Engineer: An aspartate in a loop, just past a strand, marks this site on D-aminoacyl-tRNA deacylase from Stutzerimonas stutzeri.

The target is: MKGLIQRVRHARVEVAGEIVGAIDQGLLVLVGVEREDDQARADKLLHKLLNYRVFGDEQGKMNRSLKDIGGGLLLVSQFTLAADTRSGLRPSFSSAAPPAHGEALYDYLLARARDQHPEVACGRFGAEMQVHLVNDGPVTFLLES

The starting nanobody is: AVQLQASGGGFVQPGGSLRLSCAASGFTFSYRNMGWFRQAPGKEREFVSAISASGGSTYYADSVKGRFTISRDNSKNTVYLQMNSLRAEDTATYYCARITQFPESYKIKEEYVGVWGQGTQVTVSS

Co-folded model of the target and the binder:
């Protein structure tokens, strides 16, 4: 399971002109669910999302996690993140989960995140979304499970 | 620092009216959905009303529908709750809330609140 994380000053998701989820300082995560993904891989990704050290300490070093700063976690489904882009000028989606499997694992990830973290927001699975963010840094990582 | 300062509570007789205000600071108010919750003594905190960031959509608990009106002024970073036809059962501490998630079901739960105000007391008694 892939999570493209961006450290943000703030982020929000619009659907049809309405804000459905918003955070201030924290992580925006684009979640790509792969065909072979399961709940164990979702749990491993979530552990990384909450604990990966990308926030500055008192000396400006990236020694703090999302949990340490009490930041917001904004989870947005992004099936195109599972694409194979290594060949040609067209993406291959053979590694992407079918929509029903992708939604089930995204919903699982979201439920588990809400159990473990106080500030969790999400987009709307399968909808056209406008994602607004200010990347703080910038700081961007592709996390994999 | 994020602050939500609720005011306008007080004592009122049944059938009376009050207007609550919540002044927000420390974030971009126009990006955030806002709401009101209340807690009566010995009860769990319950949803009262919510308003979208734009002010275009409003939601109400069944118990207050038709009596309460939520509004906002993004130029003043303030959300309001106009409470009319007040009843004894409306007696509670009223909390302003910054909402992190608007669910499709429109059932706004405490888990969808990221920041709480201090609250203001409303007492409805003859």
């Amino acid at each position: 399971m892939k999570g493209l994380i961006q450290r943000v000053r703030h982020a929000r998701v619009e659907v049809a002109g309405e804000i459905v989820g918003a955070i201030d300082q924290g992580l925006l995560v684009l979640v790509g669910v792969e065909r072979e993904d399961d709940q164990a891989r979702a749990d491993k990704l979530l552990h990384k999302l909450l604990n990966y050290r990308v926030f500055g300490d008192e000396q400006g070093k990236m020694n703090r996690s999302l949990k340490d700063i009490g930041g917001g976690l904004l989870l947005v489904s992004q099936f195109t993140l599972a694409a194979d882009t290594r060949s040609g000028l067209r993406p291959s989606f053979s590694s992407a989960a079918p929509p029903a499997h992708g939604e089930a694992l995204y919903d699982y990830l979201l439920a588990r995140a809400r159990d473990q973290h106080p500030e969790v927001a999400c987009g709307r699975f399968g909808a056209e979304m406008q994602v607004h963010l200010v990347n703080d840094g910038p700081v961007t990582f592709l996390l994999e499970s | 620092a994020v602050q939500l300062q609720a005011s306008g509570g007080g004592f009122v007789q049944p059938g009376g009216s009050l207007r609550l205000s919540c002044a927000a600071s420390g974030f971009t108010f126009s990006y955030r959905n806002m709401g009101w919750f209340r807690q009566a003594p010995g009860k769990e905190r319950e949803f009262v009303s919510a308003i979208s960031a734009s002010g275009g959509s409003t939601y109400y608990a069944d118990s207050v529908k038709g009596r309460f009106t939520i509004s906002r002024d993004n130029s003043k970073n303030t959300v309001y709750l106009q409470m009319n036809s007040l009843r004894a059962e409306d007696t509670a501490t009223y909390y302003c809330a910054r909402i992190t998630q608007f669910p499709e079901s429109y059932k706004i739960k405490e888990e969808y609140v990221g920041v709480w105000g201090q609250g203001t007391q409303v007492t409805v008694s003859s």

Analyst: All structures and outcomes here are computed, not measured. Numbering is sequential along each chain. The binder's CDR3 pairs backbone to backbone with target V20 and A22, while its R32 and R98 form salt bridges with that aspartate, D24.

Engineer: We begin with S57T, Q101S, E104D and Y112F. Binder S57 grazes target E18, Q101 hydrogen-bonds to the target backbone at V20 and C122, E104 pairs with target R124, and Y112 rests on target R114. Where does this variant stand against our reference, the starting design?

Analyst: Behind it in predicted binding. S101 trades target V20 for a bond to R114, and the shorter D104 loses the salt bridge. No one edit can be blamed.

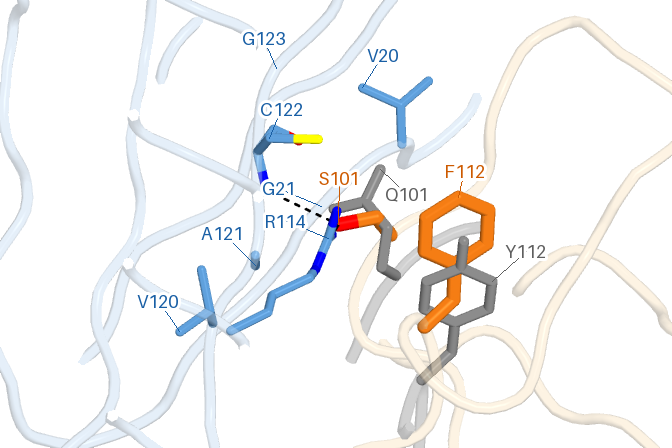
Q101S and Y112F, old side chains gray and new orange, with target V20, R114 and C122 in blue. Each close-up shows one of several predicted models, with close polar atoms joined by dashes; some don't hold up in repeat predictions, and the text doesn't count them.

Engineer: How do R32Y and S57T affect the favourability of binding? R32 holds target A22 and D24.

Analyst: It is essentially unaffected in the model. Y32 hydrogen-bonds to target I23 and D24, which may offset the lost salt bridge.

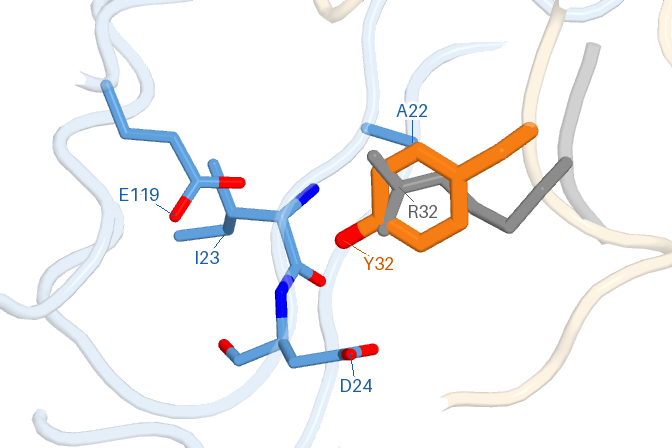
R32Y beside target A22, I23 and D24.

Engineer: What would you expect from Y31D, S105E, E110V and V113I? Only Y31 has a steady contact, against target R12.

Analyst: Slightly weaker predicted binding. D31 forms a salt bridge with R12, but binder R98 loses its bridge to target E119. An added charge pair may not repay lost aromatic packing.

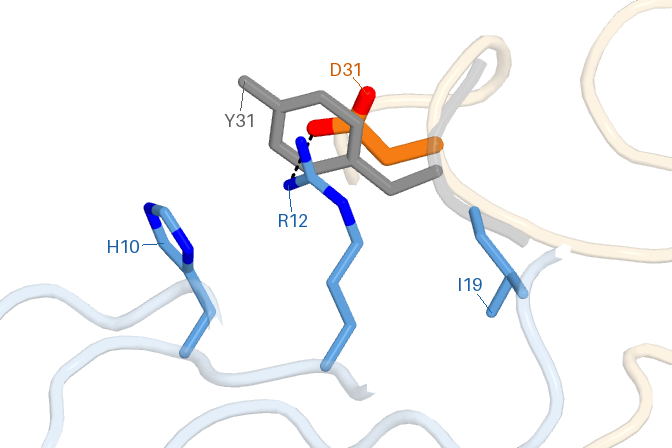
Y31D near target H10, R12 and I19.

Engineer: What happens if we go with R32Y, again at target A22 and D24, plus F102W? F102 lies against target V20.

Analyst: Predicted binding is roughly unchanged. Y32 again bonds to target D24, and W102 keeps the same packing and backbone bond, so the larger ring seems to add little.

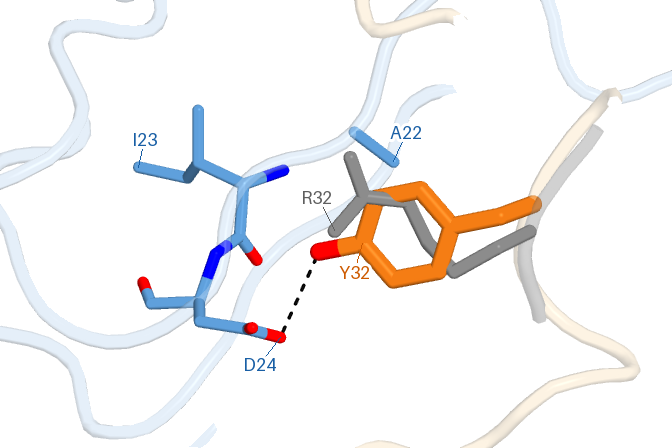
R32Y with target A22, I23 and D24.

Engineer: Would T100P and E104D help or hurt? T100 touches target A121 and bonds to A22's backbone; E104 pairs with target R124.

Analyst: Neither, by prediction. P100 keeps the backbone bond and D104 the salt bridge. Proline packs more widely, perhaps offsetting losses such as binder N33's bond to target I19.

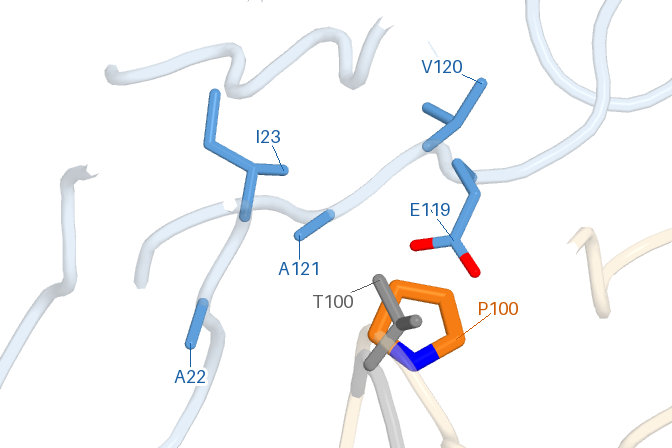
T100P among target A22, E119, V120 and A121.

Engineer: Where do F27H, R32Y, Q101V and G114N leave us? Binder F27 and G114 skim target D24 and E119 respectively, R32 pairs with D24, and Q101 bonds to target V20 and C122.

Analyst: Behind the reference, as modelled. N114 bonds to target E119, but binder R98 loses that partner. Valine's side chain cannot hydrogen-bond to the target backbone, a plausible cost at 101.

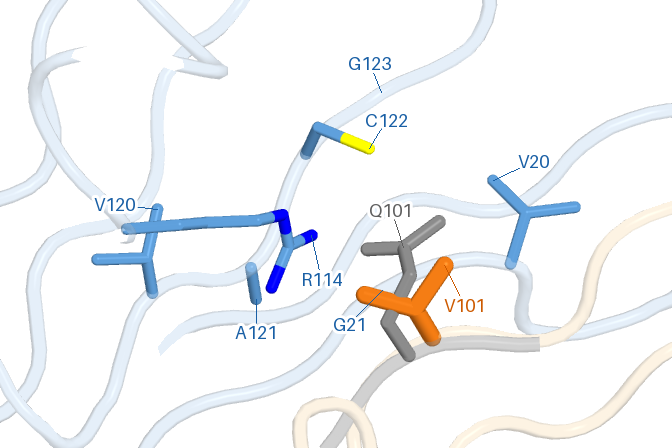
Q101V near target V20, A121 and C122.

Engineer: How does favourability respond to R32L, R98N, F102Y and G114Y? Both arginines pair with target D24, R98 and marginally G114 reach target E119, and F102 covers target V20.

Analyst: It drops sharply in the prediction. No reliable binding arrangement emerges, so new contacts are unknown. Removing both positive charges facing an acidic patch may be responsible.

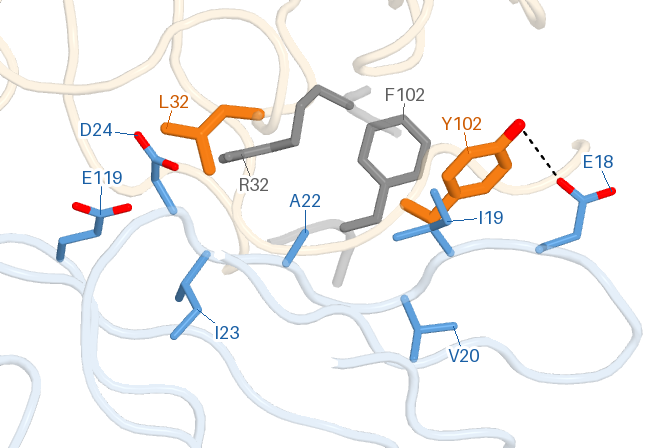
F102Y and R32L with target V20, A22 and D24.

Engineer: What should R32Y, F102W, E111Y and Y112D do? R32 and F102 meet target D24 and V20; E111 brushes target R114, and Y112 leans on it.

Analyst: Strengthen predicted binding, making this the new reference. Y111 takes over the packing on target R114 while D112 pairs with its charge. The first two edits alone were neutral, so the gain probably comes from the latter two.

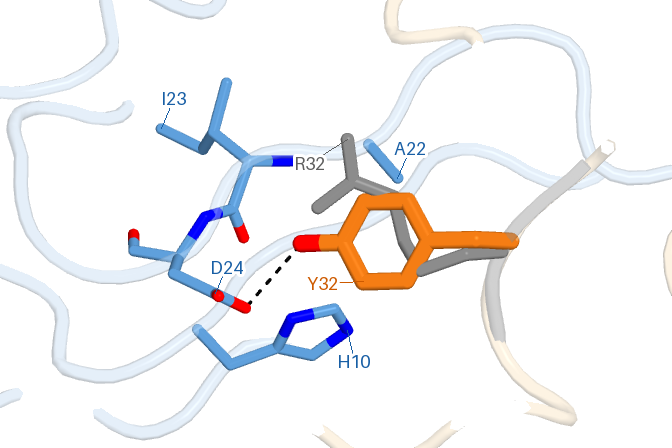
R32Y against target H10, A22, I23 and D24.

Engineer: What happens with S57H and E104D? S57 hardly reaches target E18, and E104 now simply rests against target R124.

Analyst: Little changes in computed binding. D104 gains a salt bridge, and binder W102 and Y106 bond to target E18. The contacts don't explain the tie.

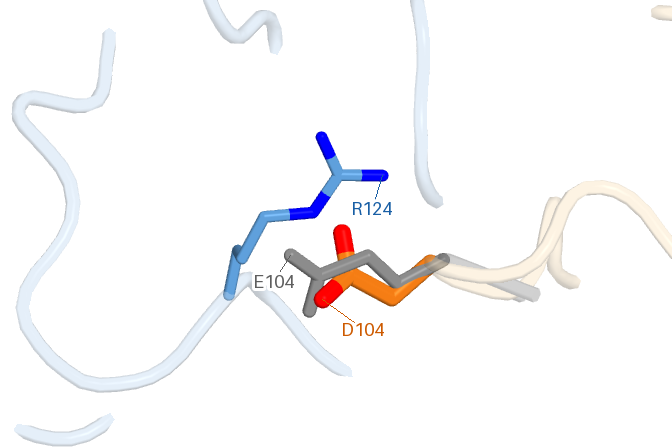
E104D beside target R124.

Engineer: Would Y31F and Y32R help or hurt? Y31 lies on target H10 and R12; Y32 contacts target H10 and A22 through D24.

Analyst: Neither, in the model. F31 keeps the packing, suggesting the hydroxyl is dispensable, and R32 exchanges ring contacts for salt bridges to target D24 and E119.

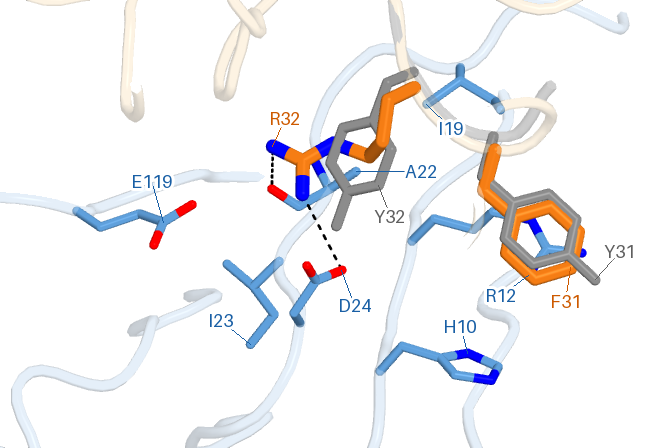
Y32R and Y31F near target H10, R12, D24 and E119.

Engineer: Where does a variant with F27Y and Y32H stand? F27 grazes target D24, while Y32 bonds to it and to the target backbone there.

Analyst: Behind the reference in predicted binding. Y27 remains peripheral. H32 still bonds to target D24 but loses H10 and the backbone bonds, so a smaller, polar ring may fit less well.

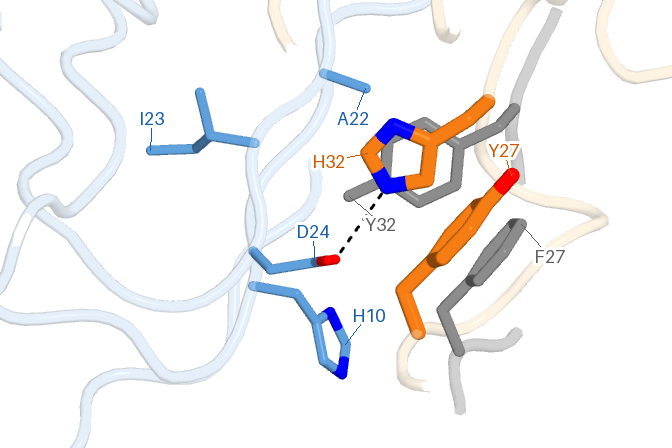
Y32H and F27Y near target H10, A22 and D24.

Engineer: How is favourability affected by Y32F and Q101S? Y32 hydrogen-bonds to target I23 and D24, and Q101 to target V20 and C122.

Analyst: It goes up in the prediction, and both edits join the reference. F32 lies along target A22 to D24 without hydrogen bonds, suggesting packing suffices. S101 bonds to target C122 and R114. Q101S also featured in an earlier loss, so credit is uncertain.

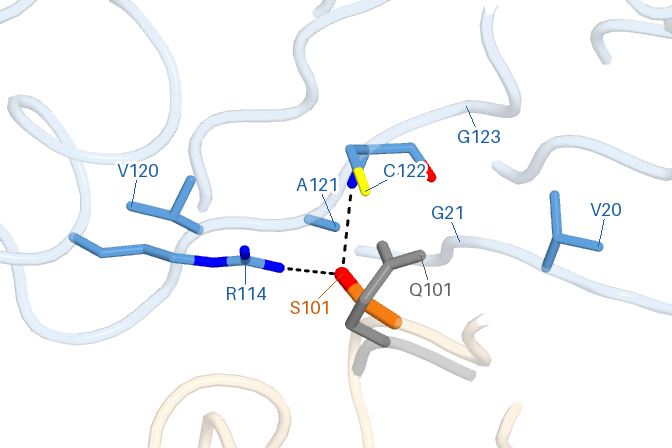
Q101S among target V20, R114 and C122.

Engineer: What do you expect of F32W and W102V? F32 covers target A22 to D24; W102 contacts target E18, V20 and R124.

Analyst: Stronger predicted binding, so this becomes the reference. W32 extends to target H10, while V102 sheds the ring contacts but keeps its backbone bonds to target V20 and R124. Broader packing at 32, less bulk at 102, or both could explain it.

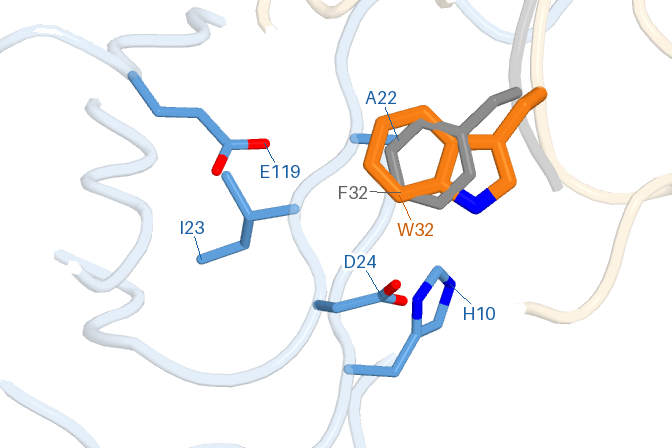
F32W beside target H10, A22, I23 and D24.

Engineer: What happens with W32R and V102F? W32 spans target H10 and A22 to D24; V102's backbone holds target V20 and R124.

Analyst: Modelled binding gets much weaker. R32 pairs with target D24 and E119, and F102 adds packing, but binder positions 31 and 32 both lose target H10. That may contribute, though arginine matched tyrosine earlier.

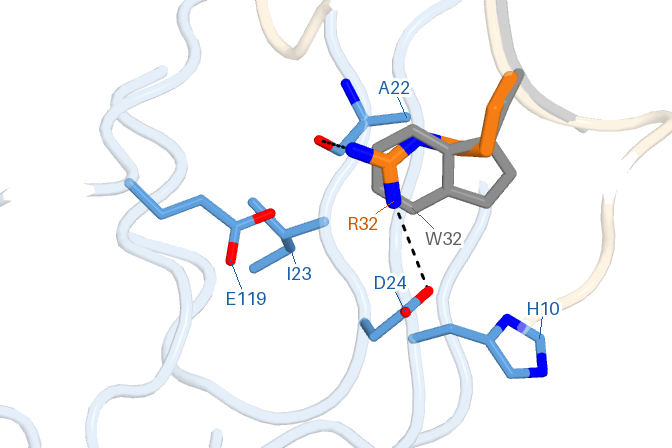
W32R with target H10, A22, D24 and E119.

Engineer: Would Y31Q and V102W help or hurt? Y31 sits against target H10 and R12, and V102 alongside target V20.

Analyst: Hurt, the prediction says. Q31 only brushes target R12 and I19, while W102 adds packing against V20. Losing the ring at 31 is a plausible cause, as is bulk at 102.

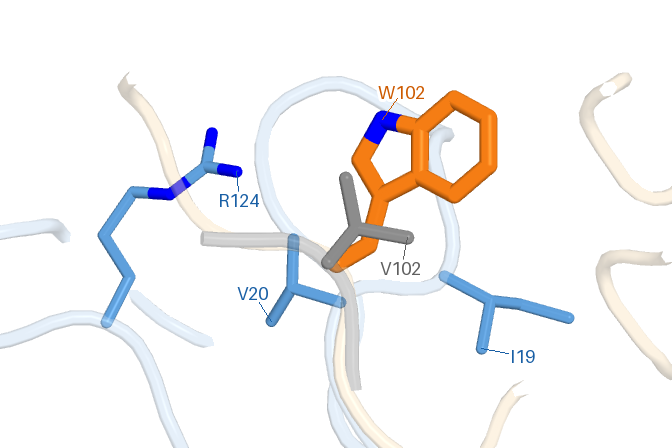
V102W near target I19, V20 and R124.

Engineer: Where do S101Q and V102F put us? The current residues bond to the target backbone at C122 and V20.

Analyst: Behind the reference, as computed. Both gain contact with target V20, but binder Y111 and D112 let go of target R114. The larger side chains may shift CDR3.

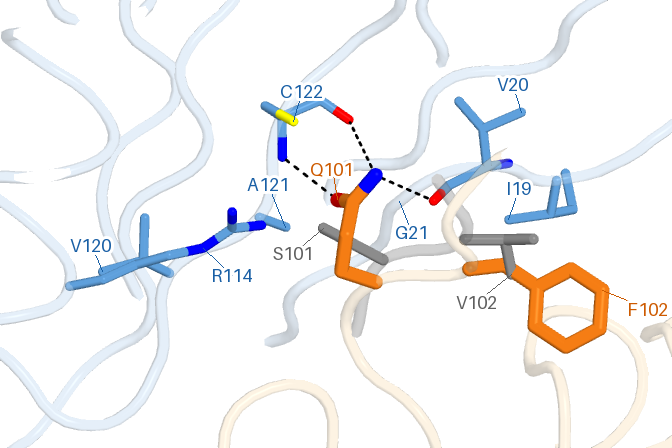
S101Q and V102F among target V20, R114 and C122.

Engineer: How do W32Y and V102F affect favourability? W32 reaches from target H10 to D24, and V102 pairs with target V20.

Analyst: Predicted favourability goes down. Y32 bonds to target I23 and D24 but misses H10, and F102 leans on target V20. Coverage at 32 may outweigh hydrogen bonds, though V102F could also be the cost.

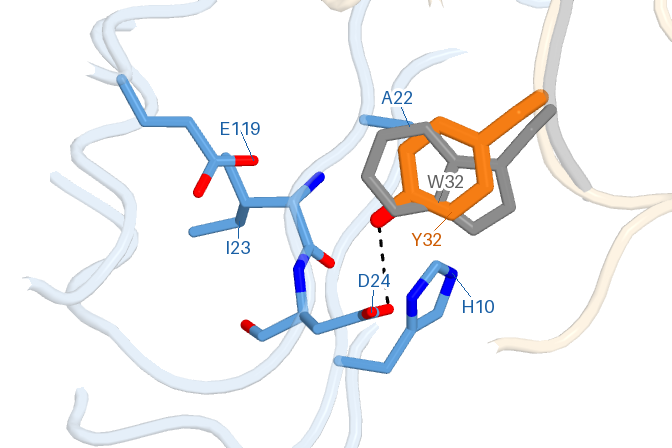
W32Y beside target H10, I23 and D24.

Engineer: What would S52Y and P103D do, if anything? S52 just skims target E18, and P103 target R124.

Analyst: They are expected to weaken binding. Y52 settles against E18, and D103 forms no salt bridge. The contacts don't explain the decline; losing proline might loosen the loop.

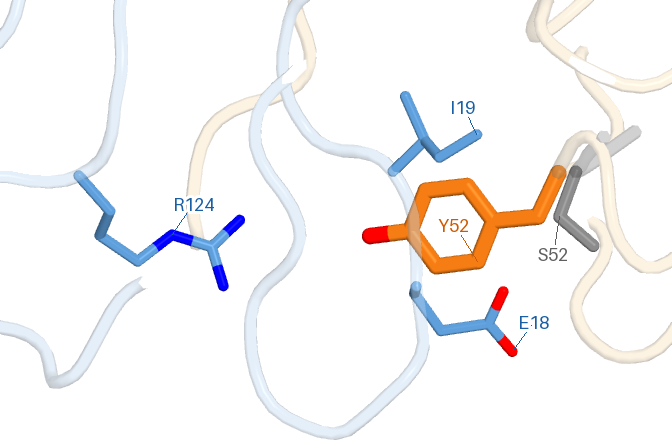
S52Y near target E18, I19 and R124.

Engineer: What happens with W32Y, S57T, S101P and E104G? W32 covers the patch around target D24, S57 grazes target E18, S101 bonds to target C122, and E104 touches target R124.

Analyst: Predicted binding gets far weaker, with no trustworthy placement of the binder. Proline removes serine's hydroxyl and glycine adds flexibility, which together might disrupt CDR3's pairing.

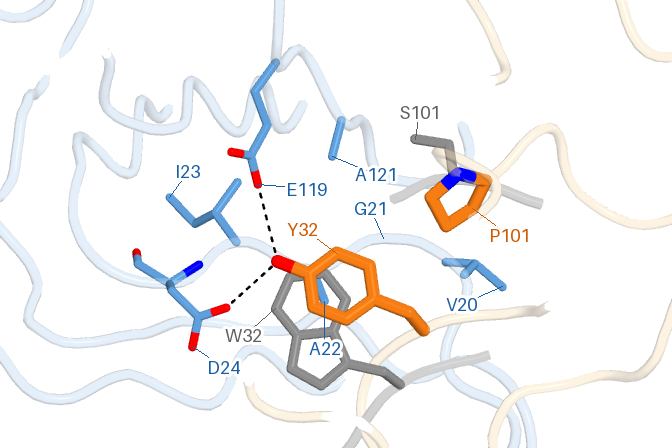
W32Y and S101P with target V20, A22, D24 and A121.

Engineer: Which design is best overall?

Analyst: The one carrying R32W, Q101S, F102V, E111Y and Y112D relative to the start. Its predicted binding is far better, and its interface is confidently modelled.

Its sequence is: AVQLQASGGGFVQPGGSLRLSCAASGFTFSYWNMGWFRQAPGKEREFVSAISASGGSTYYADSVKGRFTISRDNSKNTVYLQMNSLRAEDTATYYCARITSVPESYKIKEYDVGVWGQGTQVTVSS

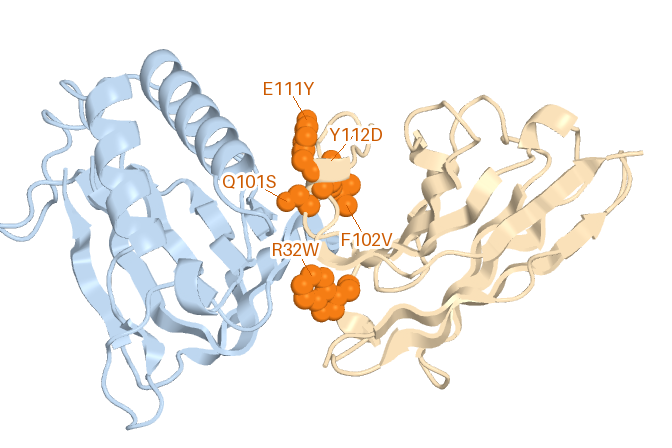
The final complex, target pale blue and binder pale orange, with side chains that differ from the start as orange spheres.

Engineer: What does this target want from a binder?

Analyst: The predictions favour a CDR3 whose backbone at 100 and 102 pairs with target A22 and V20, with serine at 101 bonding to target C122. They favour an aromatic at binder 31 over target H10 and R12, and tryptophan at 32 across target H10 and A22 to D24, combined with a compact valine at 102. Binder R98 complements target D24 and E119, while tyrosine at 111 and aspartate at 112 offer target R114 both a ring and an opposite charge.

Because the edits come in groups, the cautions are inferences. The predictions argue against removing both starting arginines at 32 and 98, putting polar side chains in place of the ring at 31, using valine or proline at 101, or restoring a bulky ring at 102. Extra salt bridges or hydrogen bonds alone do not reliably improve predicted binding.